The binder, a nanobody, covered a surface of a gammaproteobacterial CdiA-CT RNase A domain-containing protein where strands, loops and a helix brought aromatic side chains together with charged ones.

Target sequence: MRMRNKAAALAALLSATVLTAHAVEPCANLVTVQMSAIPEMNADSGGHLAAHVPGVRPPPGFSQYGRTLFWDAQAWREAFDRLSRQPNPLYCPEPAANGSEAARTLQWQYFARQCTAADGNGMCTAGHDIQVNAVQIVMRRINNRWVVYTAYPTPN

Starting nanobody: QLQLVESGGGLVQAGGSMRLSCAASGTITDYMMGWHRQAPGKQRELVARIRESLTIYDDSVKGRFTISRDNTKNTVYLQMNSLKVEDTAVYYCAARKRPSFSSYRTSSTYWGQGTQVTVSS

Structure prediction before any mutation:
Amino acid sequence: MRMRNKAAALAALLSATVLTAHAVEPCANLVTVQMSAIPEMNADSGGHLAAHVPGVRPPPGFSQYGRTLFWDAQAWREAFDRLSRQPNPLYCPEPAANGSEAARTLQWQYFARQCTAADGNGMCTAGHDIQVNAVQIVMRRINNRWVVYTAYPTPN
Amino acid sequence: QLQLVESGGGLVQAGGSMRLSCAASGTITDYMMGWHRQAPGKQRELVARIRESLTIYDDSVKGRFTISRDNTKNTVYLQMNSLKVEDTAVYYCAARKRPSFSSYRTSSTYWGQGTQVTVSS
Repeated sequence: MRMRNKAAALAALLSATVLTAHAVEPCANLVTVQMSAIPEMNADSGGHLAAHVPGVRPPPGFSQYGRTLFWDAQAWREAFDRLSRQPNPLYCPEPAANGSEAARTLQWQYFARQCTAADGNGMCTAGHDIQVNAVQIVMRRINNRWVVYTAYPTPN
Repeated sequence: QLQLVESGGGLVQAGGSMRLSCAASGTITDYMMGWHRQAPGKQRELVARIRESLTIYDDSVKGRFTISRDNTKNTVYLQMNSLKVEDTAVYYCAARKRPSFSSYRTSSTYWGQGTQVTVSS
């Protein structure tokens, strides 16, 4: 037990030394995350953020129907900016394998839009306002880059 | 262009009450209405929002402040009870129209000129 704990502590120290040689950035500071946070550009990065942003066509296989959407583009911007101002940032570590995820649930009080109808492109055409108290934000490593994979308002 | 005019601010003792009003120049039915405040040397911060019957409050005012609206008068209210010295600020009315589902673009936020609330100890 103690020998394994001391070996784990030494390995953690060596791993920490290697990690400090590589810059460990908050996810929100990464250019690939910032670019993929633009809803119209997100699908090109491999995410489906557009499935939760009204007025932006979701990628094939996704629909806004039945989903909770951000109230508008500013609501999404406010949620993303709130992530970057957390005292304990969400980190997107390097190196990481493709398919790795980093995620955060933020306390965030806003109105959201529950989608109740969509057109043939999966774009919402009807819904109603709801109150939400959190936002889920998920980063994923895709093609050797961290990107916004998805994000959505939630009642909690 | 929607114009907003706040009224009802002034000096009040701690523990007191005050009601702010925000008169809009047009129909507010399709707007998210809100109150924000800015204390000296601080950033403007949310106080409360209202959309139809749904309300949101900053934690610092929850249970003490009540936002309400009267669509027939195009007016939004902020009832402030149990006032504290830290509630001293310029209070701004805000309006933001809900966009259609076919547009994600941010609507402009309309702001009033503000009304001063001073809470003395």

Residues are numbered sequentially along each chain, not by an antibody scheme. Each design made substitutions in the template, meaning the best nanobody up to that point. All structures and binding effects here were computed, and only experiments could confirm them.

## Design 1: Tyr104→Lys

Tyr104, in the binder's CDR3, hydrogen-bonded to target Glu40 and rested against Gly55 and Val56. Lysine was predicted to be neutral and was not adopted. It only grazed target Glu40 and Gly55, suggesting that the tyrosine's contacts mattered little.

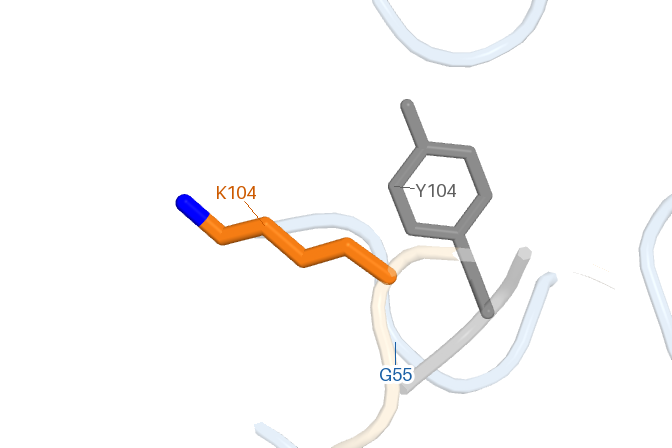
Tyr104→Lys near target Gly55, with the old side chain overlaid in gray, the new one in orange and the target residue in blue. Throughout, dashed lines are the polar contacts of just the one model drawn; only those that persist from model to model count as bonds in the text.

## Design 2: Arg51→Phe

In CDR2, Arg51 lay against target Phe111 and formed a salt bridge with Asp129. The phenylalanine design was predicted to bind more tightly and became the template. Its ring touched target Trp71, Phe111 and Asp129. This partly aromatic site may have suited arginine poorly despite the salt bridge.

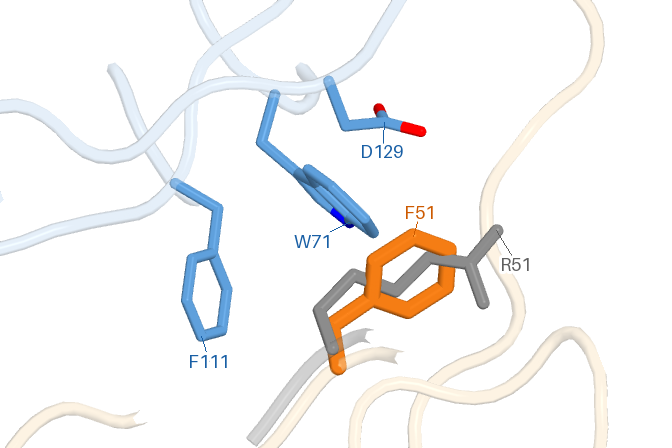
Arg51→Phe with target Trp71, Phe111 and Asp129.

## Design 3: Leu54→Phe

Leu54 of CDR2 contacted target Phe111, Asp129 and Ile130. Phenylalanine ranked level with the template, so leucine stayed. The ring exchanged target Asp129 for Gln131, apparently an even trade.

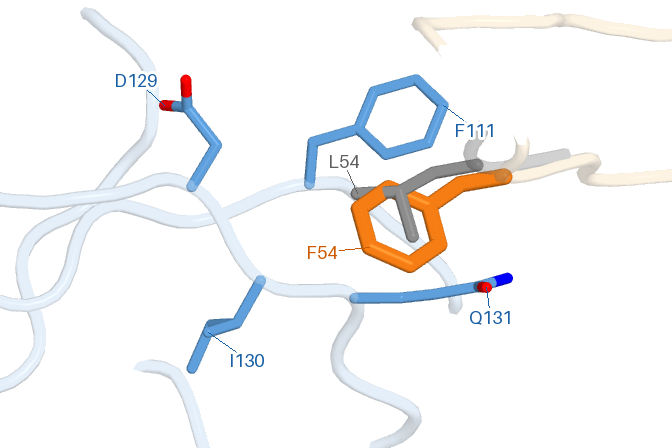
Leu54→Phe with target Phe111, Asp129, Ile130 and Gln131.

## Design 4: Arg96→Lys

From CDR3, Arg96 made a salt bridge to target Asp72, touched Gln74 and hydrogen-bonded to Tyr110. Lysine was predicted to be tolerated but was not carried forward. It hydrogen-bonded to target Gln74 and kept the salt bridge, so a positive charge may have been enough.

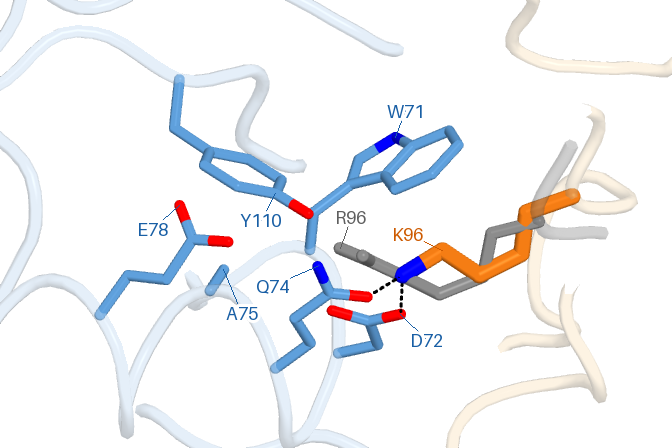
Arg96→Lys among target Asp72, Gln74, Glu78 and Tyr110.

## Design 5: Phe51→Glu

The template's Phe51 sat against target Trp71, Phe111 and Asp129. Glutamate left predicted binding about the same, and phenylalanine was retained. Glutamate touched all three and hydrogen-bonded to Trp71, perhaps offsetting its like charge beside Asp129, whose salt bridge to binder Arg98 disappeared. The earlier gain may therefore have owed more to removing arginine than to adding a ring.

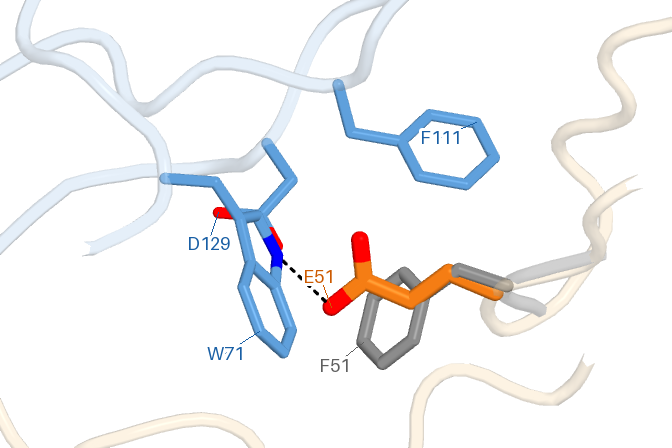
Phe51→Glu with target Trp71, Phe111 and Asp129.

## Design 6: Leu54→His and Phe101→Arg

Binder Leu54 touched target Phe111, Asp129 and Ile130. Phe101, in CDR3, covered target Arg113 and Cys124 through Gly127, and shared a backbone hydrogen bond with Gly55. The pair was predicted to be severely damaging and was dropped. Of those target contacts, histidine kept only Phe111 and arginine only Thr125. Lost hydrophobic packing or repulsion from target Arg113 could explain this, but neither substitution was tested alone.

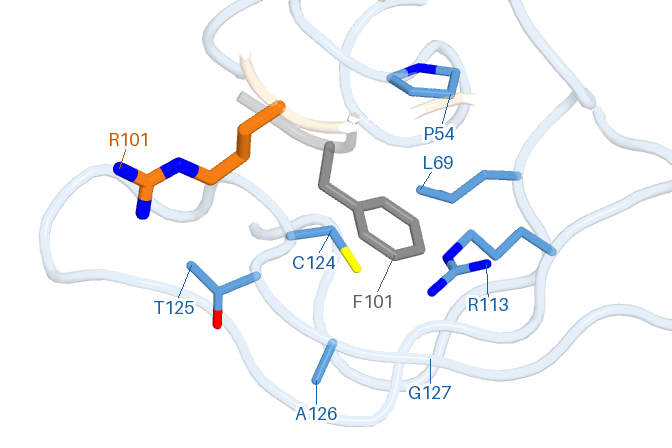
Phe101→Arg with target Arg113 and Cys124 through Gly127.

## Design 7: Met32→Ile and Phe101→Trp

Met32 of CDR1 touched target Phe111, while binder Phe101 lay over target Arg113 and Cys124 through Gly127. This design ranked lower, and the template stood. Isoleucine added a contact with target Trp71; tryptophan kept the packing but lost the backbone bond to target Gly55. Either the larger ring or the branched isoleucine may have fitted poorly.

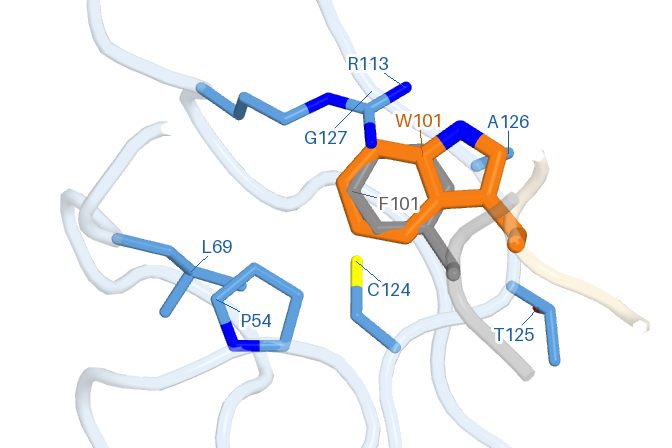
Phe101→Trp with target Arg113 and Cys124 through Gly127.

## Design 8: Tyr104→Leu

In this template, Tyr104 leaned on target Glu40 and Val56. The predicted effect of leucine was negligible, and tyrosine remained. Leucine merely brushed target Gly55, again suggesting a peripheral position.

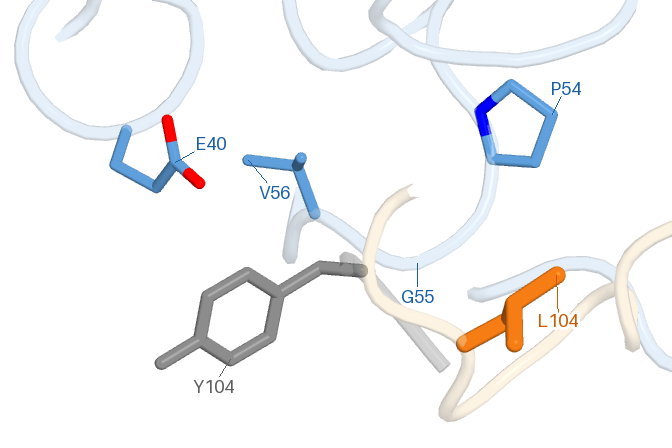
Tyr104→Leu near target Glu40, Pro54, Gly55 and Val56.

## Design 9: Ile56→Gln and Thr106→His

Ile56 of CDR2 nestled against target Gln109, Tyr110, Phe111 and Gln131, and Thr106 of CDR3 hydrogen-bonded to the backbone of target Gln74. The design was predicted to bind more weakly and was set aside. Glutamine bonded to the backbone of target Gln109 but left Tyr110 and Gln131, while histidine made no lasting contact. Reduced packing at position 56 seemed the likelier cause, since designs 4 and 8 had lost the threonine's bond harmlessly, but the substitutions were not separated.

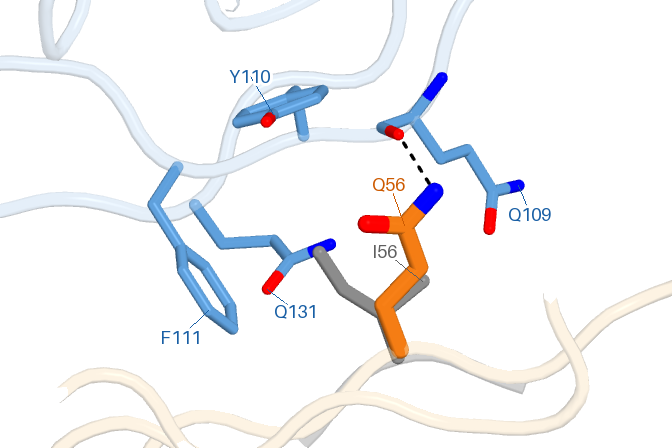
Ile56→Gln with target Gln109, Tyr110, Phe111 and Gln131.

## Design 10: Ser103→Phe

Ser103 of CDR3 scarcely reached target Pro54 and Gly55. Phenylalanine was predicted to be neutral and was not kept. The ring found no steady partner, so its bulk probably went unused. Binder Phe101 also lost its backbone bond to target Gly55, with no evident cost.

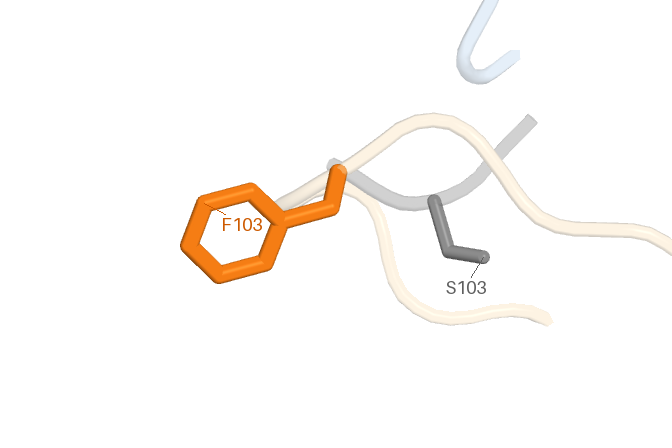
Ser103→Phe, with no target residue close enough to draw.

## Design 11: Arg49→Ile

Arg49 of CDR2 formed a salt bridge with target Glu78 and lay along Tyr110 and Phe111. With isoleucine the design ranked far lower, so arginine stayed. Both aromatic contacts survived but the salt bridge did not, pointing to charge pairing as the likely requirement. Binder Phe101 and Tyr104 lost contacts too.

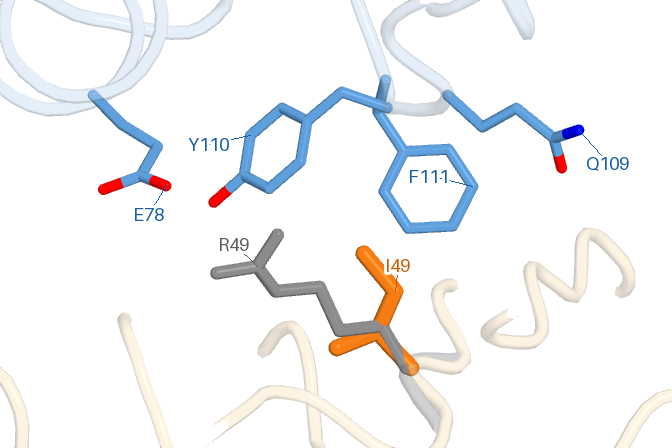
Arg49→Ile with target Glu78, Gln109, Tyr110 and Phe111.

## Design 12: Phe101→Tyr

Binder Phe101 spanned target Arg113 and Cys124 through Gly127, with its backbone bonded to Gly55. Tyrosine was predicted to be tolerated, leaving the template unchanged. It reproduced all these contacts, and its hydroxyl apparently added nothing.

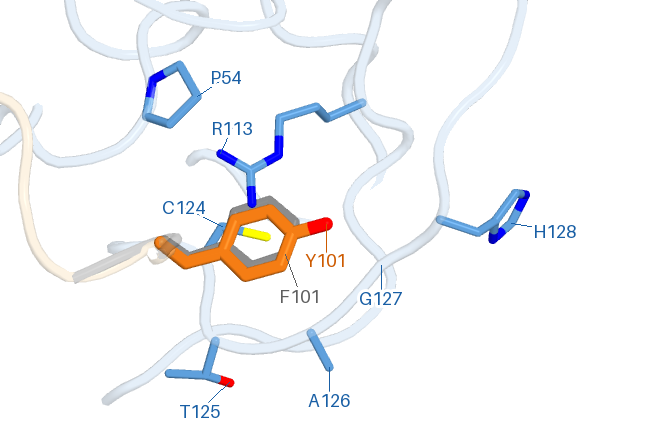
Phe101→Tyr with target Arg113 and Cys124 through His128.

## Design 13: Pro99→Leu

Pro99 of CDR3 touched target Trp71 and Asp72, and its backbone hydrogen-bonded to Arg113. Leucine was predicted to be beneficial and entered the template. It kept only the hydrogen bond, so its own contacts did not explain the gain. Removing proline's constraint may have let the loop resettle: binder Met32 and Arg96 now reached target Trp71, and binder Phe101 reached target Pro54, although hydrogen bonds to target Gly55 and Gln74 were lost.

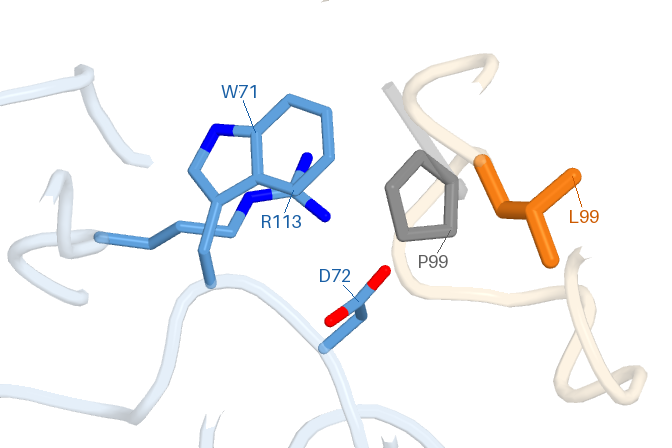
Pro99→Leu with target Trp71, Asp72 and Arg113.

## Design 14: Phe101→Leu

Binder Phe101 now contacted target Pro54, Arg113 and Cys124 through Gly127. Leucine ranked about the same, and the template was unchanged. It gave up target Thr125 and Gly127 but restored the backbone bond to Gly55, suggesting that a smaller hydrophobic side chain sufficed.

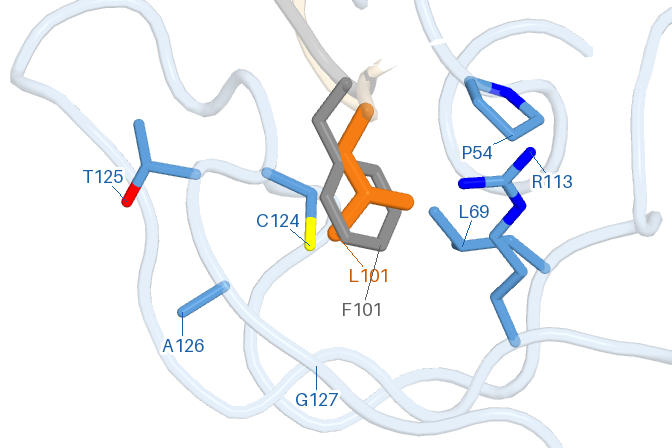
Phe101→Leu with target Pro54, Arg113 and Cys124 through Gly127.

## Design 15: Arg98→Phe

Arg98 of CDR3 lay against target Trp71 and the like-charged Arg113, and formed a salt bridge with Asp129. The predicted effect of phenylalanine was strongly negative, and it was rejected. The ring still touched target Trp71 and Arg113 but lost Asp129 entirely. Because design 5 had lost this salt bridge without a net penalty, a rigid ring's poor fit among charged groups may also have contributed.

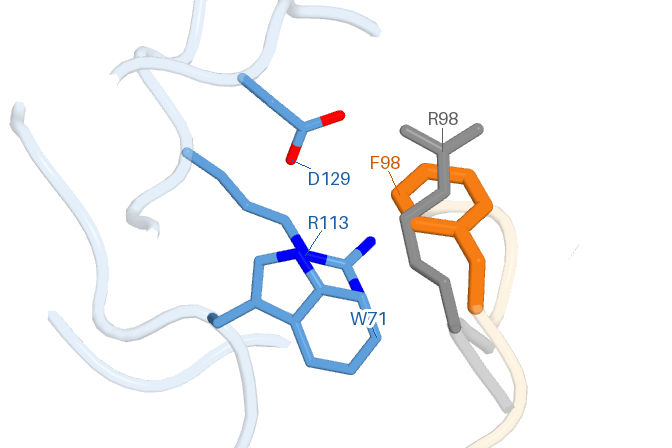
Arg98→Phe with target Trp71, Arg113 and Asp129.

## Design 16: Ile56→Val and Phe101→Leu

Binder Ile56 touched target Gln109, Tyr110, Phe111 and Gln131, while binder Phe101 covered target Pro54, Arg113 and Cys124 through Gly127. Together the substitutions were predicted to be advantageous, and both joined the template. Valine kept all four contacts, leucine behaved as in design 14, and binder Leu46 and Arg49 gained contacts with target Gln109. Since leucine alone had been neutral, the gain probably came from valine or the combination, perhaps because the shorter side chain allowed a closer approach.

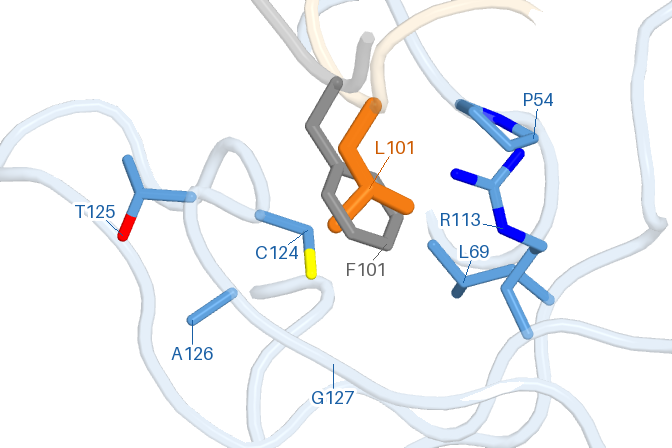
Phe101→Leu in the paired design, with target Pro54, Arg113 and Cys124 through Gly127.

## Design 17: Asp58→Gln

Asp58 of CDR2 only skimmed target Gln109. Glutamine made no clear difference to predicted binding and was not adopted. Its contact was equally faint, so the charge here probably mattered little.

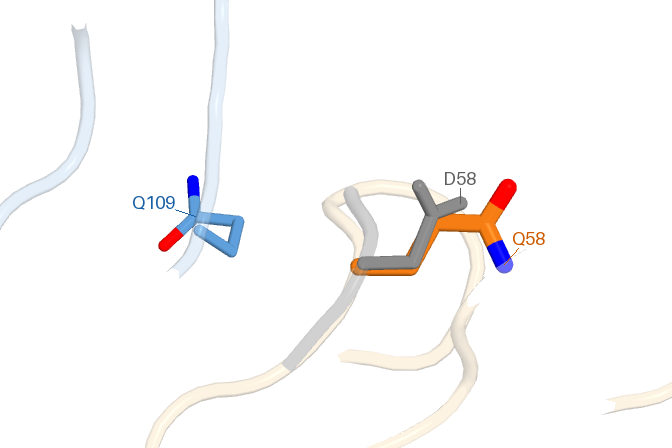
Asp58→Gln near target Gln109.

## What the predictions favored

Design 16 was the best overall. It carried Arg51→Phe, Ile56→Val, Pro99→Leu and Phe101→Leu, ranked far higher than the starting nanobody and had a confidently predicted interface.

Final nanobody: QLQLVESGGGLVQAGGSMRLSCAASGTITDYMMGWHRQAPGKQRELVARIFESLTVYDDSVKGRFTISRDNTKNTVYLQMNSLKVEDTAVYYCAARKRLSLSSYRTSSTYWGQGTQVTVSS

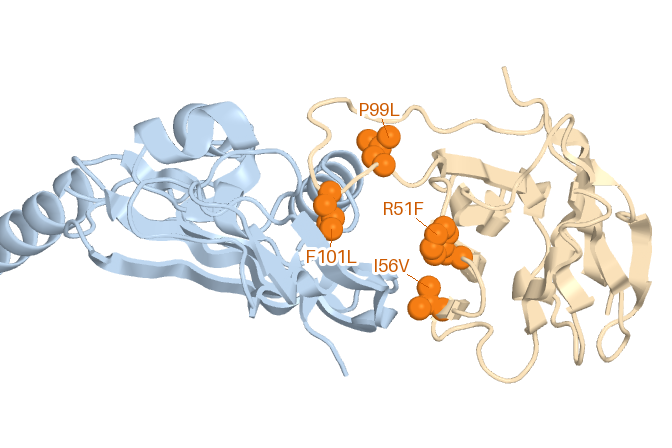
The final complex, with the target in pale blue, the binder in pale orange and the substituted side chains as orange spheres.

The predictions favored hydrophobic packing around target Trp71, Tyr110 and Phe111, supplied by binder Met32, Phe51, Leu54 and Val56. Position 51 also accepted glutamate, and position 54 phenylalanine. In CDR3, leucine outranked proline at 99, and position 101 accepted leucine, phenylalanine or tyrosine. Substitutions at 58, 103 and 104 changed little.

Around that core, they favored positive side chains facing the target's acids: binder Arg49 toward target Glu78, arginine or lysine at binder position 96 toward target Asp72, and binder Arg98 toward target Asp129. The clearest things to avoid were replacing Arg49 or Arg98 with a hydrophobic residue and leaving arginine at 51. His54 with Arg101, Ile32 with Trp101, and Gln56 with His106 were also disfavored in the binder, though only as pairs.